Q: The target is an ASCH domain-containing protein, with this sequence: MLLSFKADVFERVKSGEKIYEHRRVFPDESVKAYLYISTPVKAIVGIMRLDNRVQIESWKKKYSYDEATLSRIDNYLSKHTVAMEITEFQMTNAIPLEKLRNDLPGFVVPQMYYYIENTELLKYLEKNLDPVGEPIKHSFDNIPPELICTH

The starting nanobody, numbered sequentially along its chain, is: DVQLVESGGGLVQPGGSLRLSCAASGFSFRNYLLGWFRQAPGKEREFIGAIFRSDNFPFYAVSVKGRFTISRDNSKNTLYLQMNSLRPEDTAVYYCAAIGFDEDIGEEYTYWGQGTLVTVSS

Here is the predicted structure of the unmutated complex.
Amino acid sequence: MLLSFKADVFERVKSGEKIYEHRRVFPDESVKAYLYISTPVKAIVGIMRLDNRVQIESWKKKYSYDEATLSRIDNYLSKHTVAMEITEFQMTNAIPLEKLRNDLPGFVVPQMYYYIENTELLKYLEKNLDPVGEPIKHSFDNIPPELICTH
Amino acid sequence: DVQLVESGGGLVQPGGSLRLSCAASGFSFRNYLLGWFRQAPGKEREFIGAIFRSDNFPFYAVSVKGRFTISRDNSKNTLYLQMNSLRPEDTAVYYCAAIGFDEDIGEEYTYWGQGTLVTVSS
């Protein structure tokens, strides 16, 4: 999968403020997502693991004691139904959009995401992306309400 | 109110080194994703690399990996770009950028410097 984030959203993944990716539809399976960061960065910069799909509605019961969290859940339910755990994030070297277009004629910037299995793009990314530093991993035990539907 | 000022550009021989600085005023670098960009004649502005608020992991474009190093000094509100093993294709106007988020309107914004020219030629 190739997935697009804004730079601010990407900062929150890196800081641990964003541990869930929220979607209207998402497969209930483990997914390897390559990250494209939108303007002004315009580059592929890393790889994340999305897993353990959760129904956002189920959080209304779990966090029923916190009115602020219930309000955020209701706001998120207007556009989303499921959340994916961001179990791992790995920084890589960056591949800028200009290089992507030069090396892969017909490269399309993802508006949200698209699948890349069995594509030249996937082969290119596997060849040209190298990990930088240690991966960031998250635990999903006892998630505080402040992390629910905030990012 | 917010200003970014790049300095340290100039003429350098192929294989040489140059260090760019970006001084910020009117805000603290601590709260921003900080990046370096360049624009060669006739090309789009190209991302070079960035460093997070926490500065744990700088990341670099493939074209500059291993040659360029980004660092920050939060006490001086200054971003640095160390460029080694310079090539003619590194000739460009170099821009620093601070990427922030407006909590009140939920929108991302970017402050740009005016740029500093780097010419790599004999």

A: All the structures and outcomes here are computed predictions, judged at the binding interface, rather than measurements.

Q: The first round is L33R/R53H. Binder L33 rests against target E11, and binder R53 forms salt bridges with target E11 and E17. Is the target predicted to be bound less tightly afterward?

A: Yes, far less tightly. No reliable binding arrangement emerges, so there are no new contacts to interpret. Mostly neutral histidine probably gives up the salt bridges, but either mutation could be responsible. The starting design remains the running best.

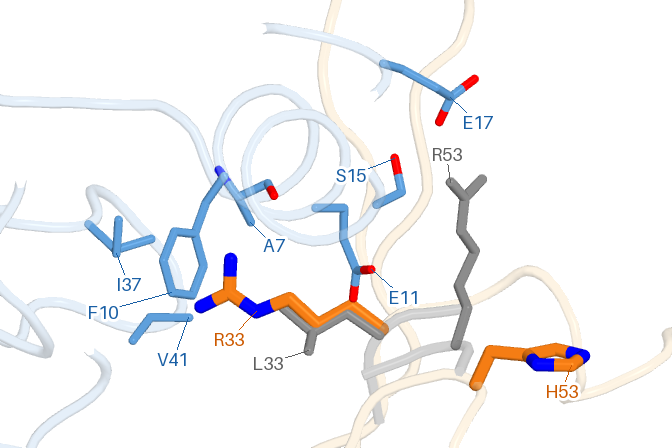
L33R/R53H overlaid on the earlier pose near target E11 and E17, with old side chains gray, new ones orange and target residues blue. Dashes in these pictures mark polar contacts in a single prediction; some don't hold up in repeat predictions, and the text doesn't count them.

Q: Binder F52, in CDR2, sits among target F10, E11, K14 and M91. Is predicted binding gained or reduced with F52Y?

A: Reduced, sharply, and the binder cannot be placed with confidence. Tyrosine adds only a hydroxyl, which suggests this site lacks room or a hydrogen-bond partner for it.

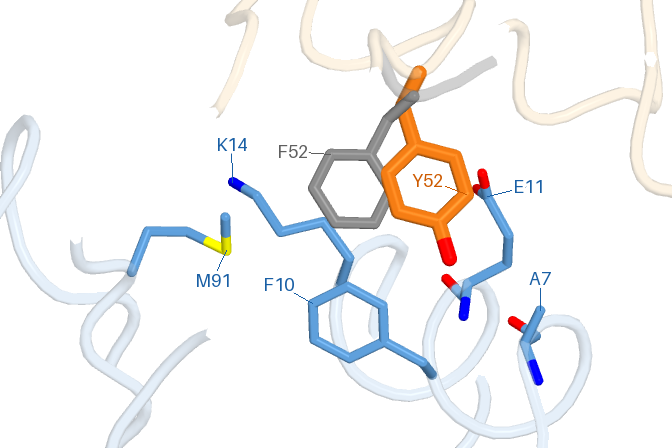
F52Y overlaid on the earlier pose, among target F10, E11, K14 and M91.

Q: Binder F57, also in CDR2, touches target G133. Before I put F57R on the order sheet, is it expected to hurt binding?

A: Yes, predicted binding suffers badly, with no dependable pose. A long, positive side chain may be unwelcome near target K14.

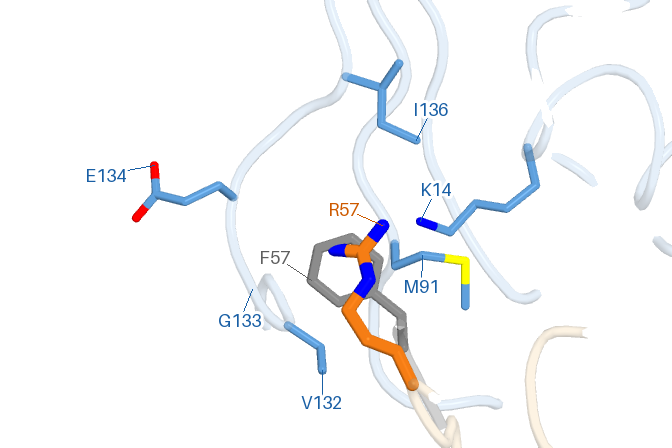
F57R overlaid on the earlier pose, near target K14, M91 and G133.

Q: F52L/F101L changes the binder ring beside target F10 and M91, plus a CDR3 ring lying against target D8. Does the modelled grip loosen?

A: Yes, greatly, and the binding position becomes uncertain. Leucine keeps the hydrophobic character but offers less surface, so shrinking both rings may remove too much packing.

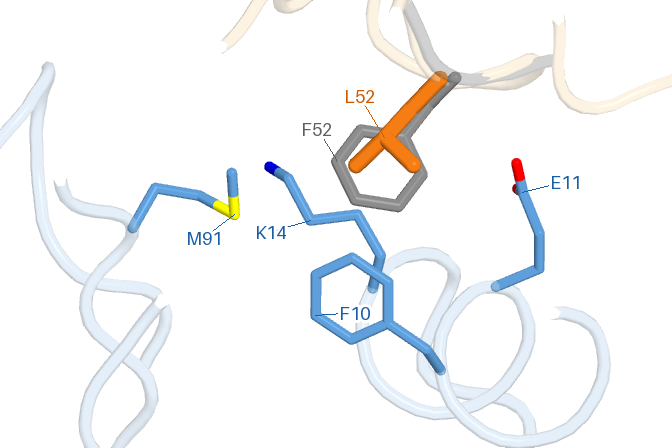
F52L overlaid on the earlier pose, beside target F10, E11, K14 and M91.

Q: In F57R/P58M, binder F57 starts against target G133, while binder P58 only grazes target V132. Is computed binding gained or reduced?

A: Greatly reduced, again without a trustworthy pose. F57R does similar damage alone, and methionine does not rescue it. None of the mutations so far is kept.

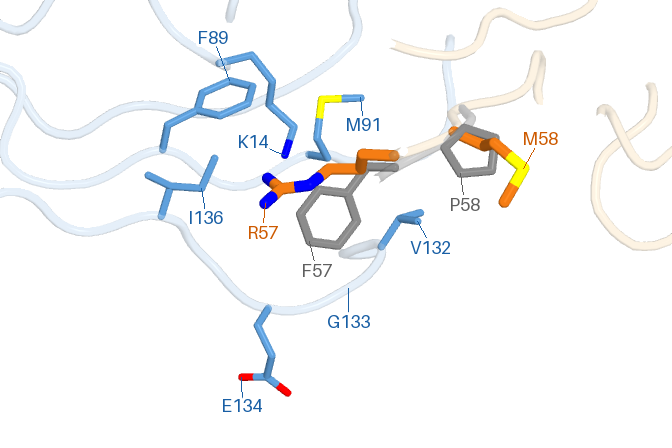
F57R/P58M overlaid on the earlier pose, near target K14, V132 and G133.

Q: Binder E108, in CDR3, touches target A7 and hydrogen-bonds to the backbone of target A7 and D8. Before I order E108H, does it hurt predicted binding?

A: No, it actually helps a great deal, and this becomes the running best. H108 lies against target K6 and hydrogen-bonds to target D8. Removing a negative charge beside that aspartate may help. Elsewhere, binder R53 gains packing and a backbone hydrogen bond with target E11, though it also nears the positive target R12.

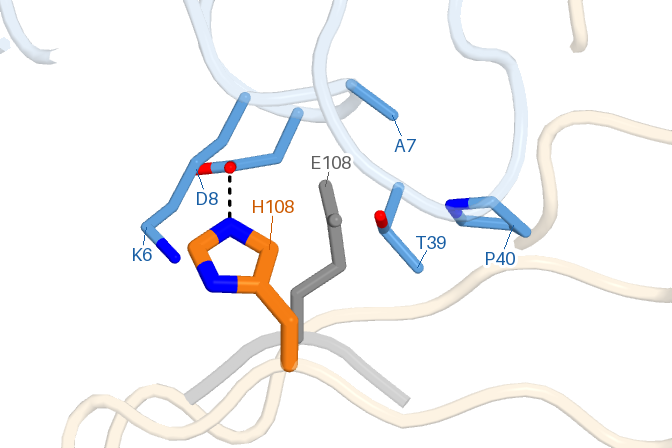
E108H beside target K6, A7 and D8.

Q: F52A/H108E trims the binder ring beside target F10 and M91 and reverts the histidine at target K6 and D8. Should I expect the target to be bound less tightly?

A: Yes, far less tightly in the prediction, with no settled pose. Alanine probably leaves the hydrophobic patch uncovered, but the reversion also undoes a large gain, so the blame cannot be divided.

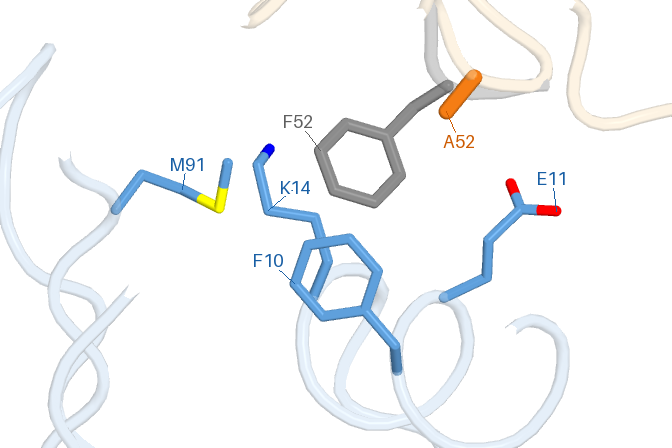
F52A overlaid on the earlier pose, facing target F10, E11, K14 and M91.

Q: Binder L33 and R53 both touch target E11, the arginine through a salt bridge and a backbone hydrogen bond as well. Is modelled binding gained or reduced with L33K/R53K?

A: Reduced, heavily, and no convincing complex forms. Lysine looks like a match for glutamate, but position 33 also lies near target A7 and F10, where a charge may be costly to bury.

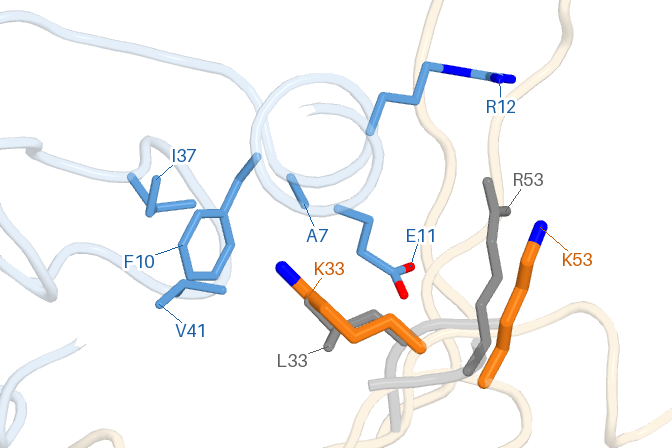
L33K/R53K overlaid on the earlier pose, near target A7, F10, E11 and R12.

Q: Binder L33 meets target E11, and binder T110 meets target P40. Before L33E/T110V goes on the order sheet, is it predicted to hurt?

A: Yes, severely, leaving the binder without a reliable placement. Putting glutamate beside target E11 is a plausible cause, although T110V is not tested separately.

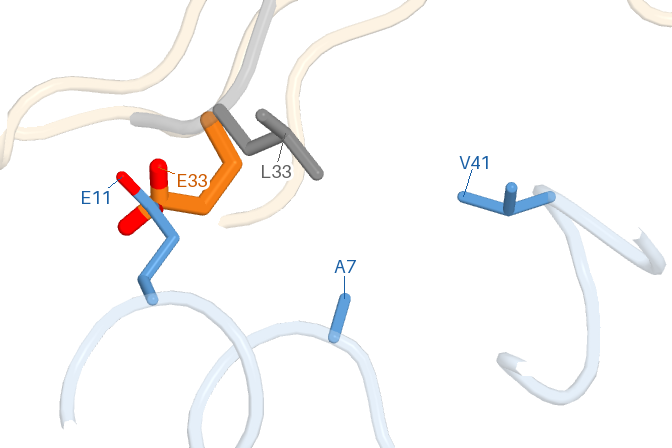
L33E overlaid on the earlier pose, near target A7, E11 and V41.

Q: Binder F52 contacts target F10, E11, K14 and M91, and binder F57 now covers target K14, M91, V132 and G133. Is predicted binding looser after F52L/F57S?

A: No, it is about equally tight, and the E108H design stays the running best. L52 loses target M91 but keeps its other partners, while S57 trades its packing for a hydrogen bond to target K14. Binder T110 also leaves target P40. The new bond may offset the lost packing, and neither ring is indispensable in this setting.

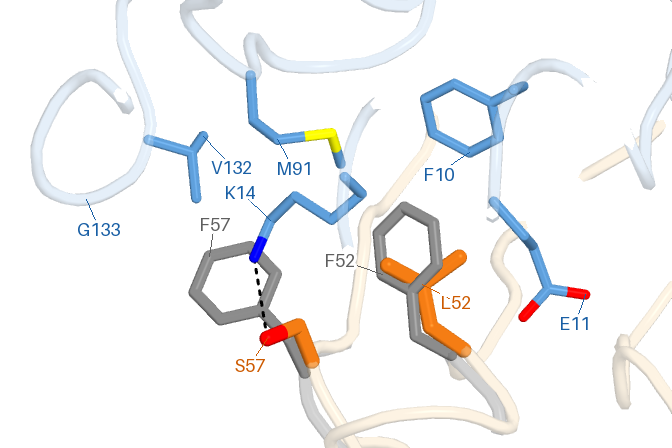
F52L/F57S with target F10, E11, K14, M91, V132 and G133.

Q: In CDR2, binder D55 forms a salt bridge with target K14, and binder F59 nestles against target F10, V45 and M91. Does D55L/F59Y gain or lose computed binding?

A: It loses a lot. L55 lies against target K14 and M91, while Y59 leaves target F10 and hydrogen-bonds to the backbone of target V45, T92 and A94. Binder E44 and S54 gain polar contacts too. However, the D55 salt bridge goes, and target E11 loses its salt bridge with binder R53 and its contact with binder L33. Those losses seem to outweigh the additions.

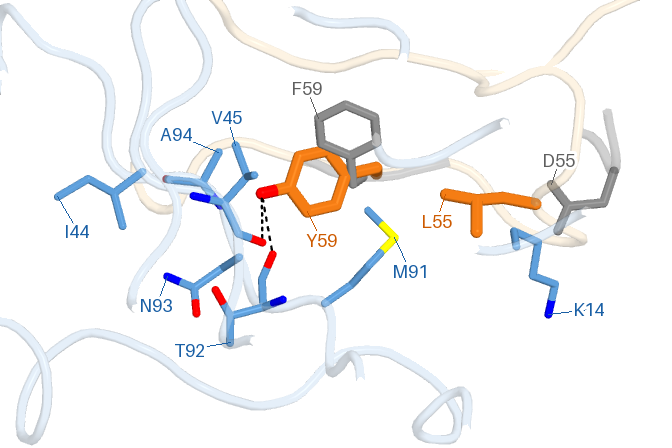
D55L/F59Y with target K14, V45, M91, T92 and A94.

Q: F52Q/F101H replaces the binder rings at the target's F10 and M91 patch and at target D8. Before I order it, does the prediction show any harm?

A: Yes, binding is expected to suffer greatly, and the pose is unresolved. Polar glutamine probably suits that patch poorly, though the histidine may contribute.

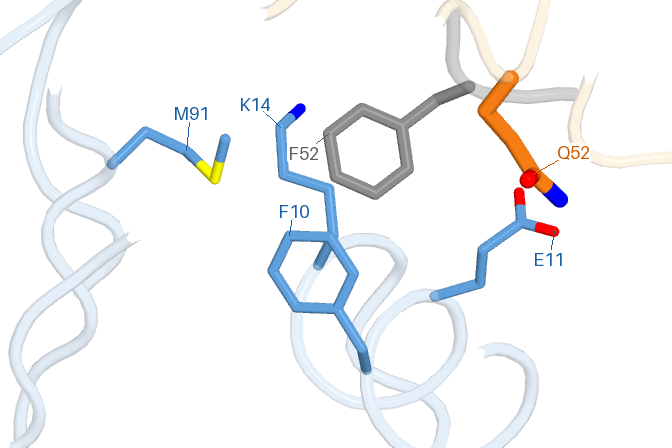
F52Q overlaid on the earlier pose, among target F10, E11, K14 and M91.

Q: Binder L33 touches target E11, and binder F59 covers target F10, V45 and M91. Will the target be held less tightly in the model after L33K/F59N?

A: Yes, much less tightly, with no clear docking position. Both mutations put polar groups near target F10, plausibly disrupting the hydrophobic packing around it.

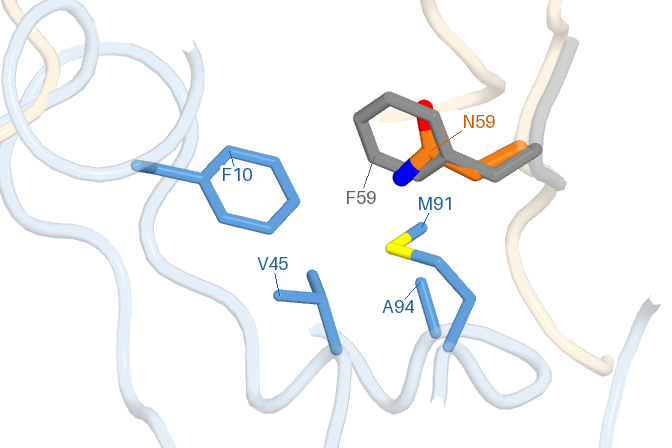
F59N overlaid on the earlier pose, near target F10, V45 and M91.

Q: Binder R53 pairs with target E11, and binder D55 with target K14. Is predicted binding gained or reduced with R53Y/D55I?

A: Reduced by a wide margin, and the arrangement is too uncertain to read. Neither replacement can form a salt bridge, which suggests that at least one of these charge pairs matters.

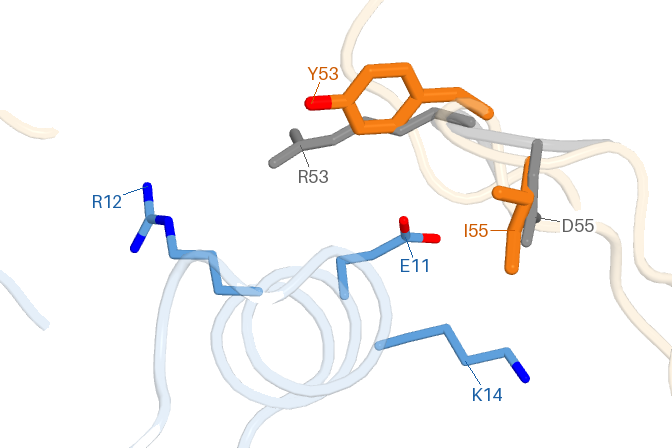
R53Y/D55I near target E11, R12 and K14.

Q: In CDR1, binder F29 has no consistent target contact, while binder L33 touches target E11. Before I order F29I/L33F, is it expected to hurt binding?

A: No, it helps predicted binding, and both mutations join E108H in the running best. F33 reaches target A7 and F10 as well as E11, and binder I99 gains contact with target A7. The larger ring probably fills nonpolar space that leucine leaves open, although an indirect effect of F29I cannot be excluded.

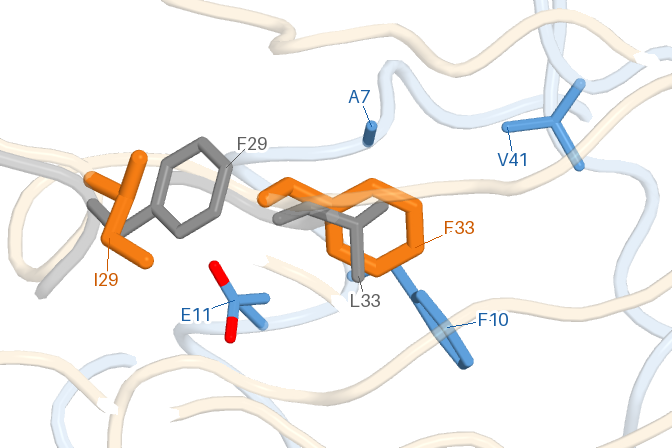
F29I/L33F with target A7, F10, E11 and V41.

Q: In CDR3, binder E103 only brushes target R12, while binder H108 touches target K6 and hydrogen-bonds to target D8. Is modelled binding less tight after E103K/H108E?

A: No, it is tighter, making this the running best. K103 has no lasting target contact. E108 rests against target K6 and A7 and regains its hydrogen bonds to the backbone of target A7 and D8. Binder S54 gains hydrogen bonds with target E11, while binder F33 loses touch with that residue.

The contacts do not readily explain the gain, given the earlier benefit of histidine. The preference at position 108 may depend on its surroundings, including the loop's overall charge.

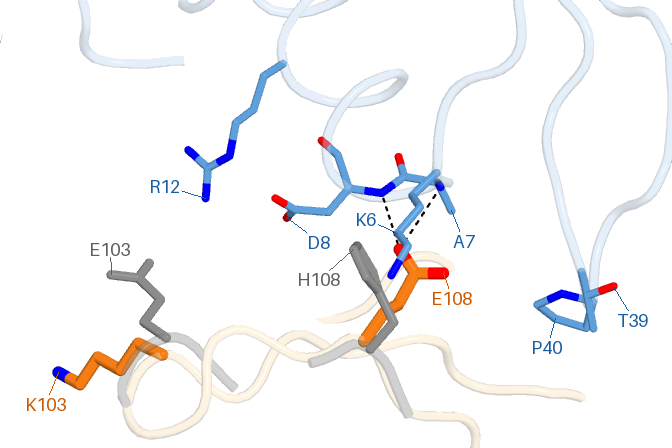
E103K/H108E with target K6, A7, D8 and R12.

Q: Binder R53 now forms salt bridges with target D8 and E11, and binder S54 hydrogen-bonds to target E11. Is computed binding gained or reduced with R53K/S54R?

A: Neither; it is about unchanged, so the pair is not kept. K53 retains packing and a backbone hydrogen bond with target E11 but lacks the salt bridges. R54 gives up serine's hydrogen bonds and pairs with target E17, while approaching the like-charged target R12. The new charge pair may compensate for the losses.

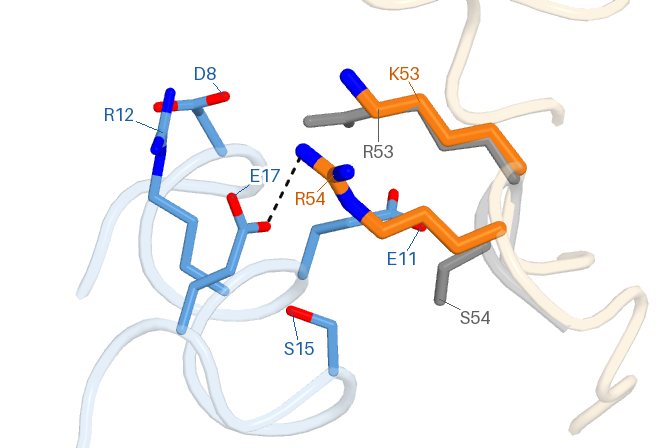
R53K/S54R with target D8, E11, R12 and E17.

Q: Binder F33 lies against target A7 and F10, and binder F52 against target F10, E11, K14 and M91. Before I put F33D/F52L on the order sheet, does it hurt predicted binding?

A: Yes, it suffers greatly, and no credible pose remains. Leucine at 52 is tolerated alongside F57S, so suspicion falls on placing aspartate against a nonpolar surface, though this round does not isolate it.

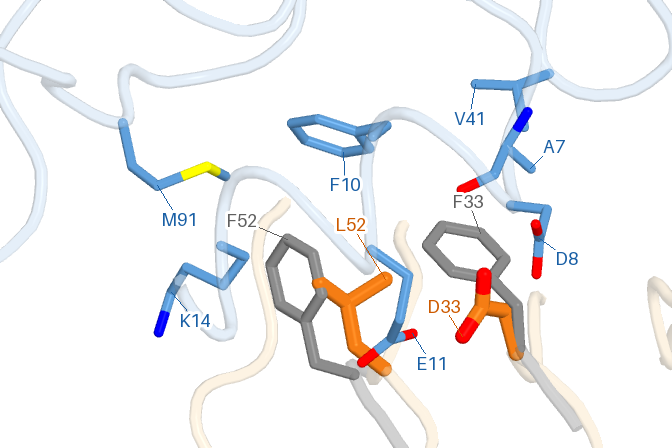
F33D/F52L overlaid on the earlier pose, near target A7, F10, E11 and M91.

Q: Which design comes out best overall?

A: The one carrying F29I/L33F/E103K, with position 108 back at glutamate. It is predicted to bind far better than the start, with a confidently modelled interface. Its sequence is: DVQLVESGGGLVQPGGSLRLSCAASGFSIRNYFLGWFRQAPGKEREFIGAIFRSDNFPFYAVSVKGRFTISRDNSKNTLYLQMNSLRPEDTAVYYCAAIGFDKDIGEEYTYWGQGTLVTVSS

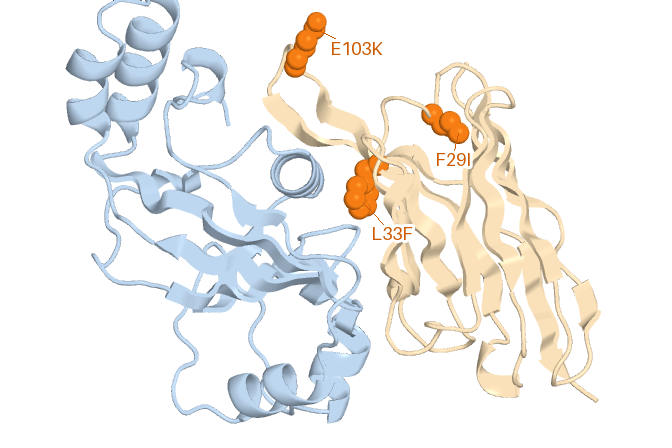
The whole final complex, with the target pale blue, the binder pale orange and side chains that differ from the start as orange spheres.

Q: What does this target want from a binder?

A: The predictions favor hydrophobic side chains around target F10, supplied by phenylalanines at binder positions 33, 52 and 59. Binder F57 extends that cover over target K14 and M91, although leucine at 52 with serine at 57 does about as well.

Around this patch they favor complementary polar groups: binder R53 facing target D8 and E11, binder D55 facing target K14, and a hydrogen-bonding residue at 108, histidine or glutamate depending on context. The framework contributes too, though no round tests it. Binder F37, F47 and W112 cover the target's P40 and V41 region, and binder Y60 and V62 bond backbone to backbone with target A94.

The predictions disfavor tyrosine at 52 and arginine at 57, each harmful alone. On the weaker evidence of paired mutations, they also argue against a charge at 33, alanine or glutamine at 52, polar groups at 59, replacing F101, and removing the CDR2 salt bridges without supplying another.